Side-chain replacements in a minibinder for a DUF3168 domain-containing protein

The target is a DUF3168 domain-containing protein: MNLEQMLETGLKIPGIKSFFPIIPPCFTWYLVSAGAGLLGNGEETELAEQYQVDIWCVIRDEAVRLTEQARKVIMSERFNMVPTISYGYDTNGKLWRGTIMFYHVKEDN

The starting binder is: MIKFYVGTQEVEGDLSKEEQKKRMEKLKKKAKKVEDNEYEISYEIFKEFLKENGMEEALEFIEKRAKEYGVKKEDVPVYFQEP

Co-folded model of the target and the binder:
């Protein structure tokens, strides 16, 4: 899975990497954690990766729209678990932020 | 003058934490701290910094957003991640 390419294609906004300025609308992402996991049927996975995606916008309605669109893009990929979504306003940067957290299960076989 | 804000959130990228700290320190030395997380810098000095560090594409994003929002390029919100 190439998360950055998927989201750039699906959202048509740039993905911003570390130390590049965030200039909305855009998104950032990072790998929160990685480790072996266990499926509900007792089957062990090699790795489950947790990602965080942040959608940065000046306008609240745009943040909601782009974040819901990002959720759809993420869910269209196999082995992505249902994401959680939250919204916040960053008073320091005066920006709306949609935050998406999800697990990606790496296929062992 | 253009304002930029500094946050602490994690962002994926190719630069090491050491290189990010070096670039952030260089940027802060050229800027004036206005608030805890807010700095001001000459737009011309900011442009030079971006070009020196291979980030000149950001200038195109700033101009595009200024046009879209109907504001001066100096008034486009700019945010940096602090390592």
């Amino acid at each position: 899975m190439n998360l950055e390419q998927m989201l750039e294609t699906g959202l048509k906004i740039p993905g911003i990497k570390s130390f590049f300025p965030i200039i909305p609308p855009c998104f950032t992402w990072y790998l929160v954690s990685a480790g072996a996991g266990l499926l509900g049927n007792g089957e062990e996975t090699e790795l489950a990766e947790q990602y965080q995606v942040d959608i940065w916008c000046v306008i609240r309605d745009e943040a909601v729209r782009l974040t819901e669109q990002a959720r759809k893009v993420i869910m269209s990929e196999r082995f992505n678990m249902v994401p959680t979504i939250s919204y916040g306003y960053d008073t320091n940067g005066k920006l709306w932020r949609g935050t998406i957290m999800f697990y990606h299960v790496k296929e062992d076989n | 003058m253009i304002k930029f804000y500094v946050g602490t959130q994690e962002v994926e990228g190719d630069l090491s934490k050491e290189e990010q700290k070096k670039r952030m320190e260089k940027l802060k030395k050229k800027a004036k701290k206005v608030e805890d997380n807010e700095y001001e810098i000459s737009y011309e000095i900011f442009k030079e910094f971006l070009k020196e560090n291979g980030m000149e594409e950001a200038l195109e994003f700033i101009e595009k957003r200024a046009k879209e929002y109907g504001v001066k390029k100096e008034d486009v919100p700019v945010y940096f991640q602090e390592p």

Nothing here is measured in a laboratory: every structure and every outcome is a computed prediction.

Design 1. Problem: Does E12→I + F61→I make the starting design a better predicted binder? Solution: No, a worse one. In the parent, the best design so far, binder loop residue E12 pairs its backbone with target S18 and W29 and hydrogen-bonds to the backbone of target L31. Binder F61 lies against target P14, F20 and I23. The variant has no reliable modelled placement, and either the lost polar group or the lost ring could be responsible.

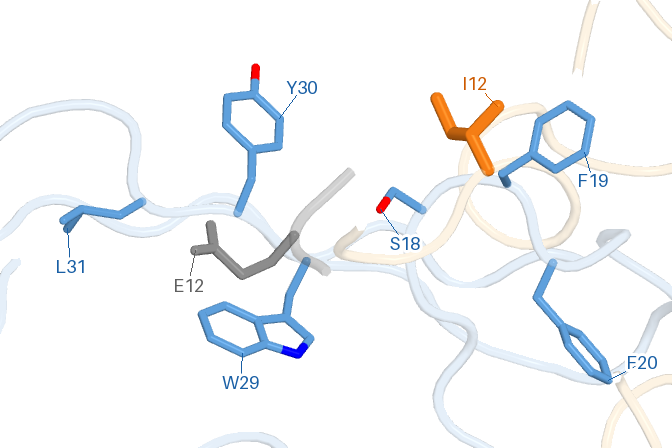
E12→I on the parent's pose, with the old side chain gray, the new one orange and target residues, including S18, W29 and L31, blue. Here and below, any dashes link polar atoms that lie close in one sampled model; the discussion ignores those that don't recur across predictions.

Design 2. Problem: How is the predicted favourability of binding affected by D14→L + A58→L? Solution: It goes down. Binder D14 forms a salt bridge with target K17, which leucine cannot do, and the small A58 in helix 3 fits against target F20 and P21. Lost charge and crowding are both plausible causes, but the new complex is too uncertain to separate them.

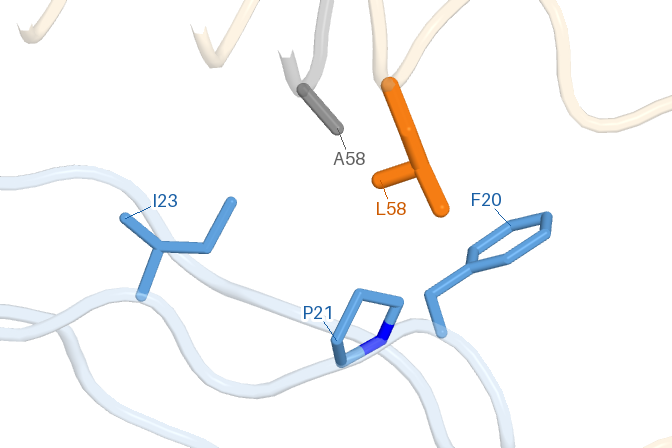
A58→L beside target F20, P21 and I23.

Design 3. Problem: Is the effect of V11→I + V78→I on predicted affinity enhancing, neutral or detrimental? Solution: Enhancing, and this design becomes the parent. Binder loop position 11 rests on target K17, S18 and T28 before and after, while position 78 in strand 4 still only grazes target P21, I22 and I23. Each side chain grows by one carbon, but the unchanged contacts do not explain the gain.

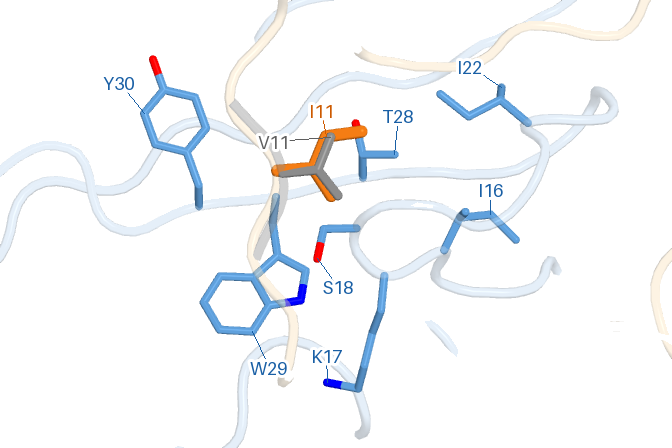
V11→I beside target K17, S18 and T28.

Design 4. Problem: Is F49→N + R65→K expected to give a better binder? Solution: No, a far worse one, with no dependable pose. Binder F49 in helix 2 meets target F19, and binder R65 in helix 3 lies along target I23, P24 and P25, hydrogen-bonding to both proline backbones. Asparagine gives up the aromatic surface and lysine lacks arginine's spread of hydrogen-bond donors, so either may contribute.

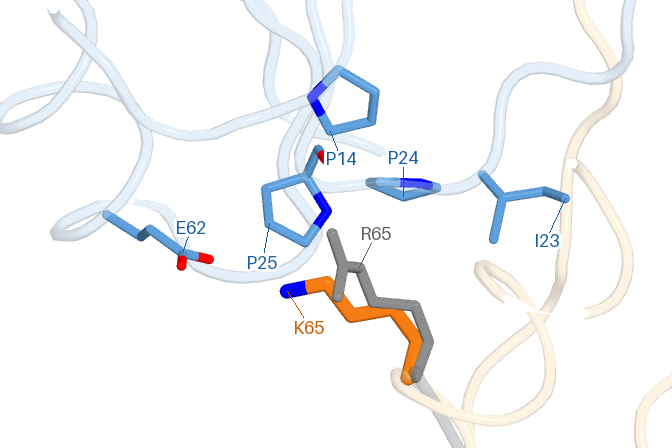
R65→K on the parent's pose, near target I23, P24 and P25.

Design 5. Problem: What does F61→R do to the computed favourability of binding? Solution: It lowers it, and the binder's placement becomes uncertain. In the parent, F61 reaches from helix 3 into a nonpolar patch formed by target P14, F20 and I23. That patch probably offers too little compensation for taking a charged arginine out of water.

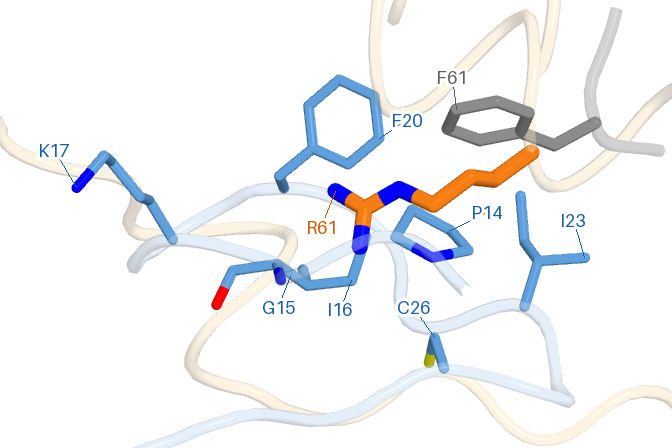
F61→R on the parent's pose, near target P14, F20 and I23.

Design 6. Problem: How should Q20→F be classified for predicted affinity? Solution: Strongly detrimental. Binder Q20 in helix 1 hydrogen-bonds to target S18. Phenylalanine has no polar group to offer the serine, and its rigid ring may fit poorly there, although no trustworthy pose is available to check.

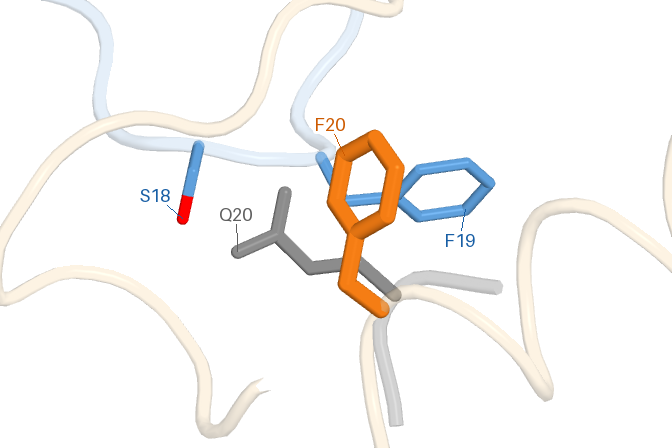
Q20→F on the parent's pose, near target S18 and F19.

Design 7. Problem: Does E12→L improve predicted binding? Solution: No, it makes it far worse, and the complex is no longer modelled reliably. Leucine could in principle keep the backbone pairing with target S18 and W29, so the side chain appears to matter too. A wholly nonpolar group may be unsuitable beside target W29, Y30 and the backbone of L31.

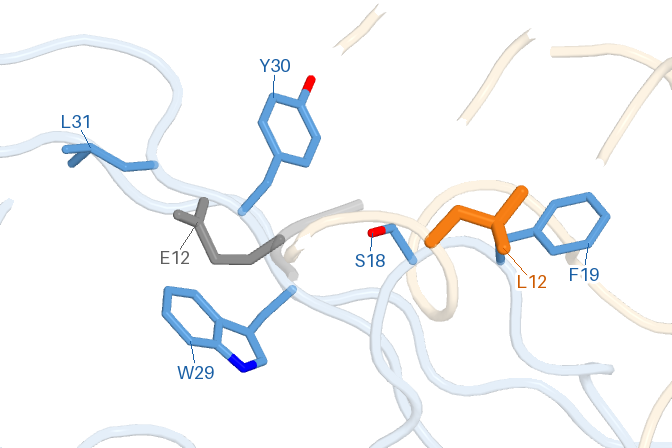
E12→L on the parent's pose, near target W29, Y30 and L31.

Design 8. Problem: How does the modelled favourability of binding respond to P77→F? Solution: It falls sharply, leaving no credible pose. Binder P77, in the loop before strand 4, nestles against target V58 and L95. Proline is compact and restricts the backbone, so phenylalanine may crowd the site, loosen the loop or both.

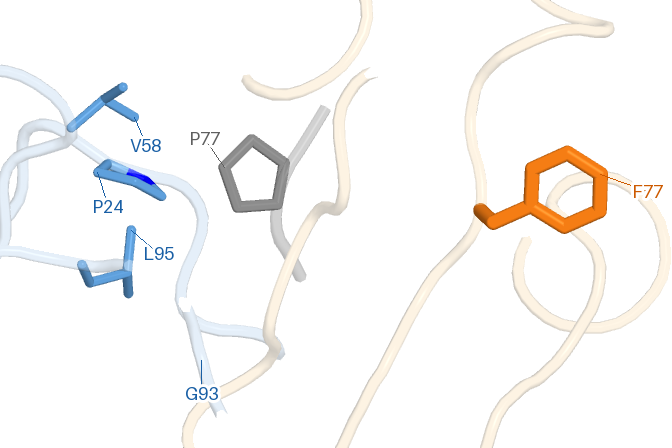
P77→F on the parent's pose, near target P24, V58 and L95.

Design 9. Problem: Is L50→P + Y79→R enhancing, neutral or detrimental for computed affinity? Solution: Highly detrimental, with the placement unresolved. Binder L50 touches target P21. Binder Y79 pairs its backbone with target I22, contacts target I22, W56, G93 and L95, and hydrogen-bonds to target D90. Proline may disrupt helix 2, and arginine may fill the tyrosine's site poorly, but their effects cannot be separated.

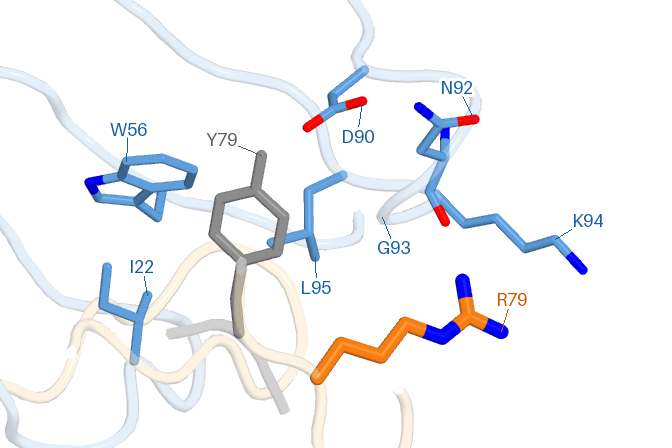
Y79→R on the parent's pose, near target I22, W56 and D90.

Design 10. Problem: Does A58→Y + Q81→W make a better predicted binder? Solution: No, a much worse one. In the parent, A58 sits against target F20 and P21, and Q81 in strand 4 against target I22. Both replacements add large rings, which suggests crowding, but the modelled complex is too doubtful to show where.

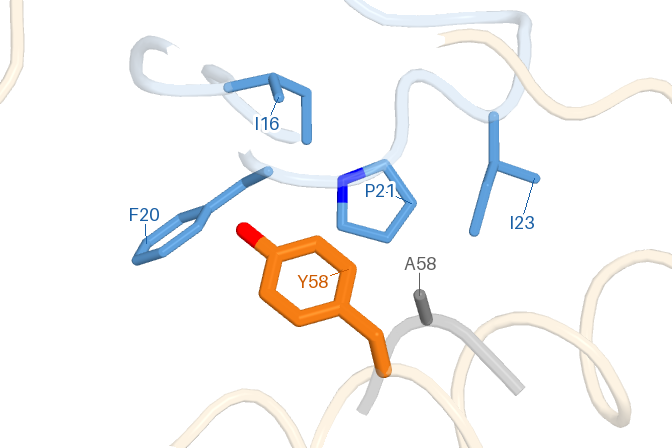
A58→Y beside target I16, F20, P21 and I23.

Design 11. Problem: How is the predicted favourability of binding affected by E12→Y + R23→I? Solution: It is essentially unaffected, and the parent stays. Binder Y12 keeps the backbone pairing and the packing against target W29 and Y30, losing the bond to target L31 but reaching target K17. Binder I23 contacts target F19 as the arginine does. Elsewhere, gains and losses may balance: binder Y79, for example, loses target W56 and its bond to D90 but bonds to the backbone of target G93. The L31 bond therefore seems dispensable in this setting.

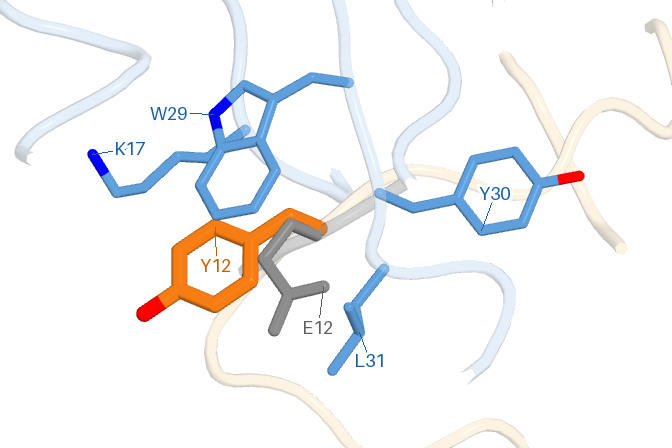
E12→Y beside target K17, W29, Y30 and L31.

Design 12. Problem: What kind of effect does E12→F + F49→L have on modelled affinity? Solution: A strongly detrimental one, without a reliable pose. Glutamate and tyrosine, the tolerated residues at binder position 12, both have a polar tip that isoleucine, leucine and phenylalanine lack. That may explain the loss, but F49→L also removes a ring from beside target F19.

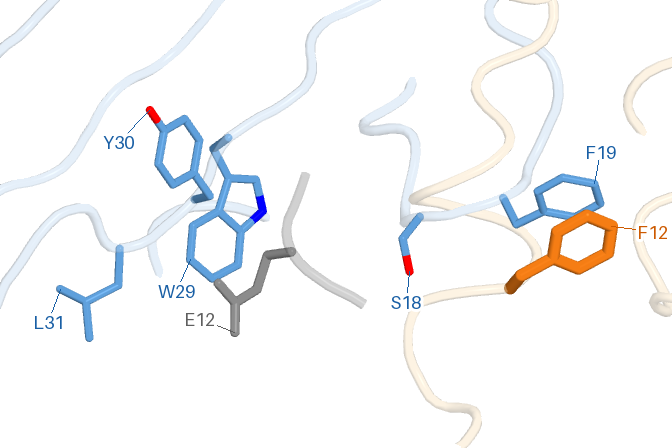
E12→F on the parent's pose, near target S18, W29 and Y30.

Design 13. Problem: Is the binder predicted to be better with F80→N? Solution: No, it is worse. Binder F80 in strand 4 covers target F19, F20 and P21, whereas the smaller, polar asparagine only brushes F19 and P21. New contacts from binder Q20 to target F19 and from binder E57 to target F20 apparently do not make up for the lost nonpolar packing.

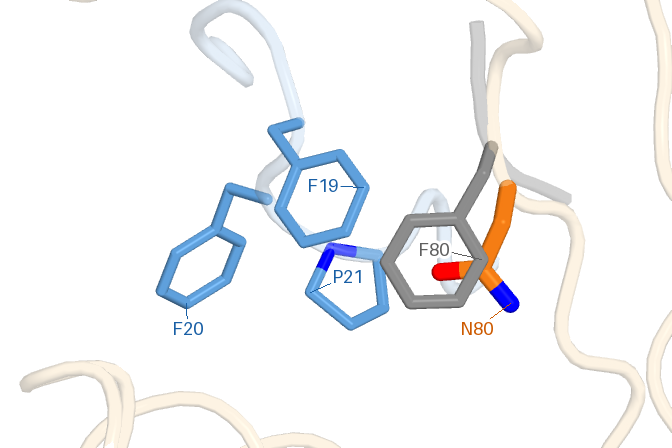
F80→N beside target F19, F20 and P21.

Design 14. Problem: What happens to the computed favourability of binding with G13→V? Solution: It drops steeply, and no convincing placement remains. Binder G13 makes only marginal contact with target K17 and S18, so lost contacts do not explain this. Glycine may permit a loop shape or a close approach that branched valine cannot, right beside the backbone pairing of binder E12.

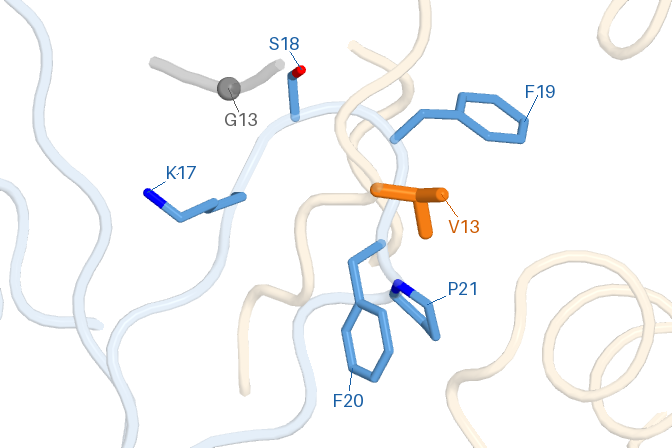
G13→V on the parent's pose, near target K17, S18 and F19.

Design 15. Problem: Is I11→V + Q81→L enhancing, neutral or detrimental for predicted affinity? Solution: Enhancing, and both replacements carry forward. Binder position 11 returns to valine with the same partners. Binder L81 keeps target I22 and adds target W56, a nonpolar pair well suited to leucine. Among other shifts, binder Q9 gains a hydrogen bond to target D54 and binder F80 loses target F20. The leucine's packing is a plausible cause, though neither replacement is tested alone.

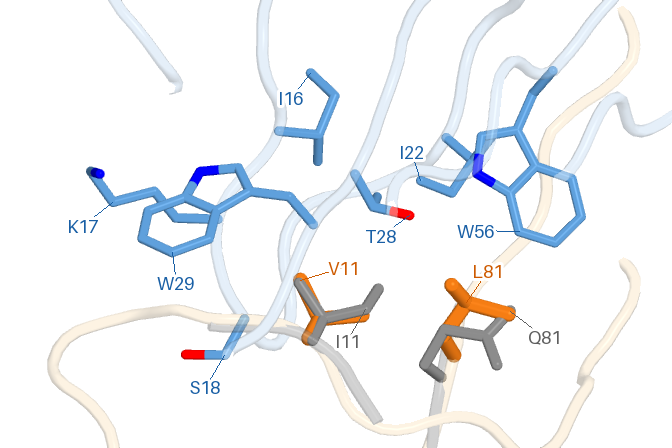
I11→V + Q81→L with target K17, S18, I22, T28 and W56.

Design 16. Problem: Does R65→Y make a better predicted binder? Solution: Yes, a far better one, which becomes the parent. Binder Y65 gives up arginine's hydrogen bonds to the backbone of target P24 and P25, stays against target I23 and P24, and reaches target V58. An aromatic ring probably suits this nonpolar surface better than a flexible, charged chain. Binder P77 and Y79 also gain target P24 and N92, respectively, while binder Q9 loses its bond to target R97.

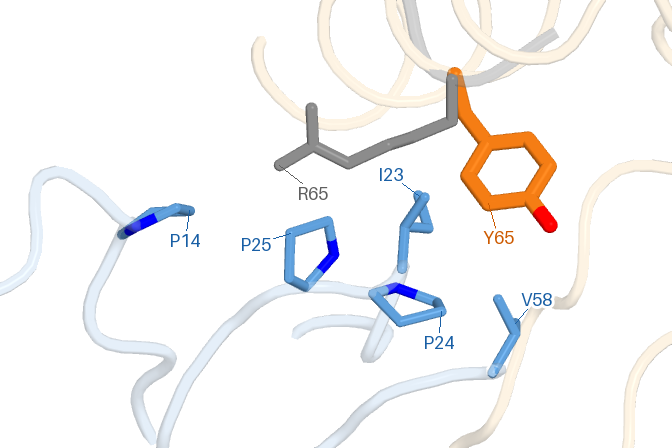
R65→Y beside target I23, P24, P25 and V58.

Design 17. Problem: How does E10→F + L81→Q affect the expected favourability of binding? Solution: It goes down. Binder loop position 10 meets target Y30 with either side chain, while Q81 keeps target I22 but loses target W56. Binder E12 also loses its bond to target L31. The result agrees with a preference for leucine at position 81, although F10 may share responsibility.

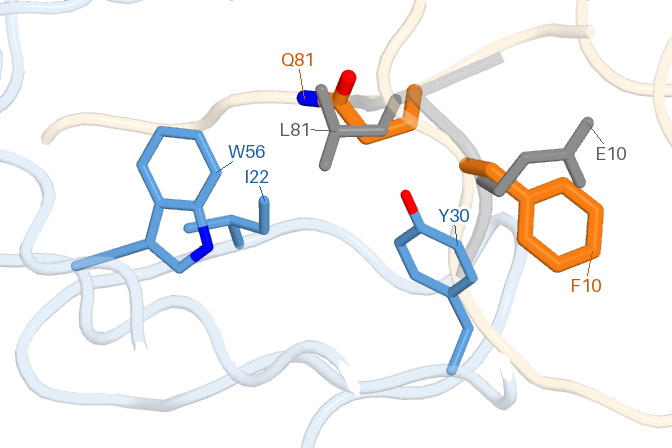
E10→F + L81→Q with target I22, Y30 and W56.

Design 18. Problem: How should Y5→R + V11→H be classified for computed affinity? Solution: Detrimental. In binder strand 1, R5 keeps the tyrosine's contacts with target G93 and K94 and adds target N92, but brings a positive charge close to that lysine. Binder H11 retains valine's partners and adds hydrogen bonds to the backbone of target K17 and S18. Charge repulsion or the cost of burying histidine may outweigh the added contacts.

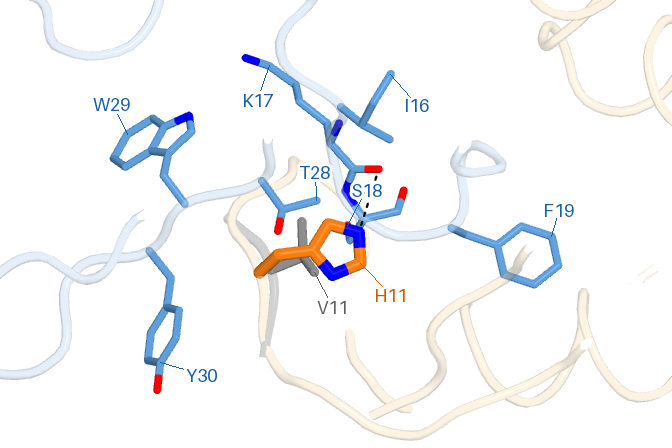
V11→H beside target K17, S18 and T28.

Design 19. Problem: Is G7→Q + E10→M predicted to improve the binder? Solution: No, it makes it far worse. Binder G7 in strand 1 hardly reaches target N92, whereas Q7 hydrogen-bonds to target D90, and M10 keeps the contact with target Y30. Further hydrogen bonds appear elsewhere, but binder N37 loses target N92 and binder Y5 loses target K94. A side chain at position 7 may displace that target loop, though a cost from methionine cannot be excluded.

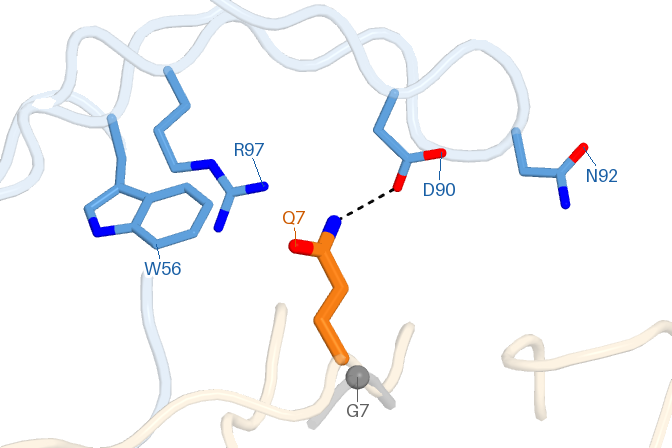
G7→Q beside target W56, D90, N92 and R97.

The best design overall is design 16, which carries R65→Y + V78→I + Q81→L and is predicted to bind far better than the start: MIKFYVGTQEVEGDLSKEEQKKRMEKLKKKAKKVEDNEYEISYEIFKEFLKENGMEEALEFIEKYAKEYGVKKEDVPIYFLEP

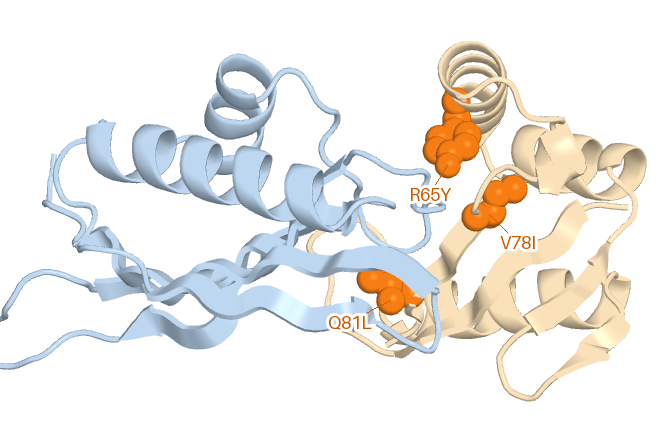
The final complex, with the target pale blue, the binder pale orange and the side chains that differ from the start as orange spheres.

The predictions favour nonpolar cover for the target's loop from F19 to P24 and for nearby W56 and V58. On the binder, that means aromatic rings at 61, 65 and 80, each supported by a single replacement. Paired replacements give less direct support for phenylalanine at 49, a small residue at 58, isoleucine at 78 and leucine at 81. The same holds for tyrosine at 79, which combines broad packing with hydrogen bonds to target I22 and D90.

Along target K17, S18 and the strand from T28 to L31, the predictions favour a binder loop that keeps its backbone pairing, with valine or isoleucine at 11, a polar-tipped residue such as glutamate or tyrosine at 12, and glycine at 13. They also favour keeping binder Q20 and P77 and, more tentatively, G7. They disfavour charged or small polar side chains on the nonpolar patch, added bulk at the binder's compact positions and possibly positive charge near target K94. Extra hydrogen bonds alone do not ensure stronger predicted binding.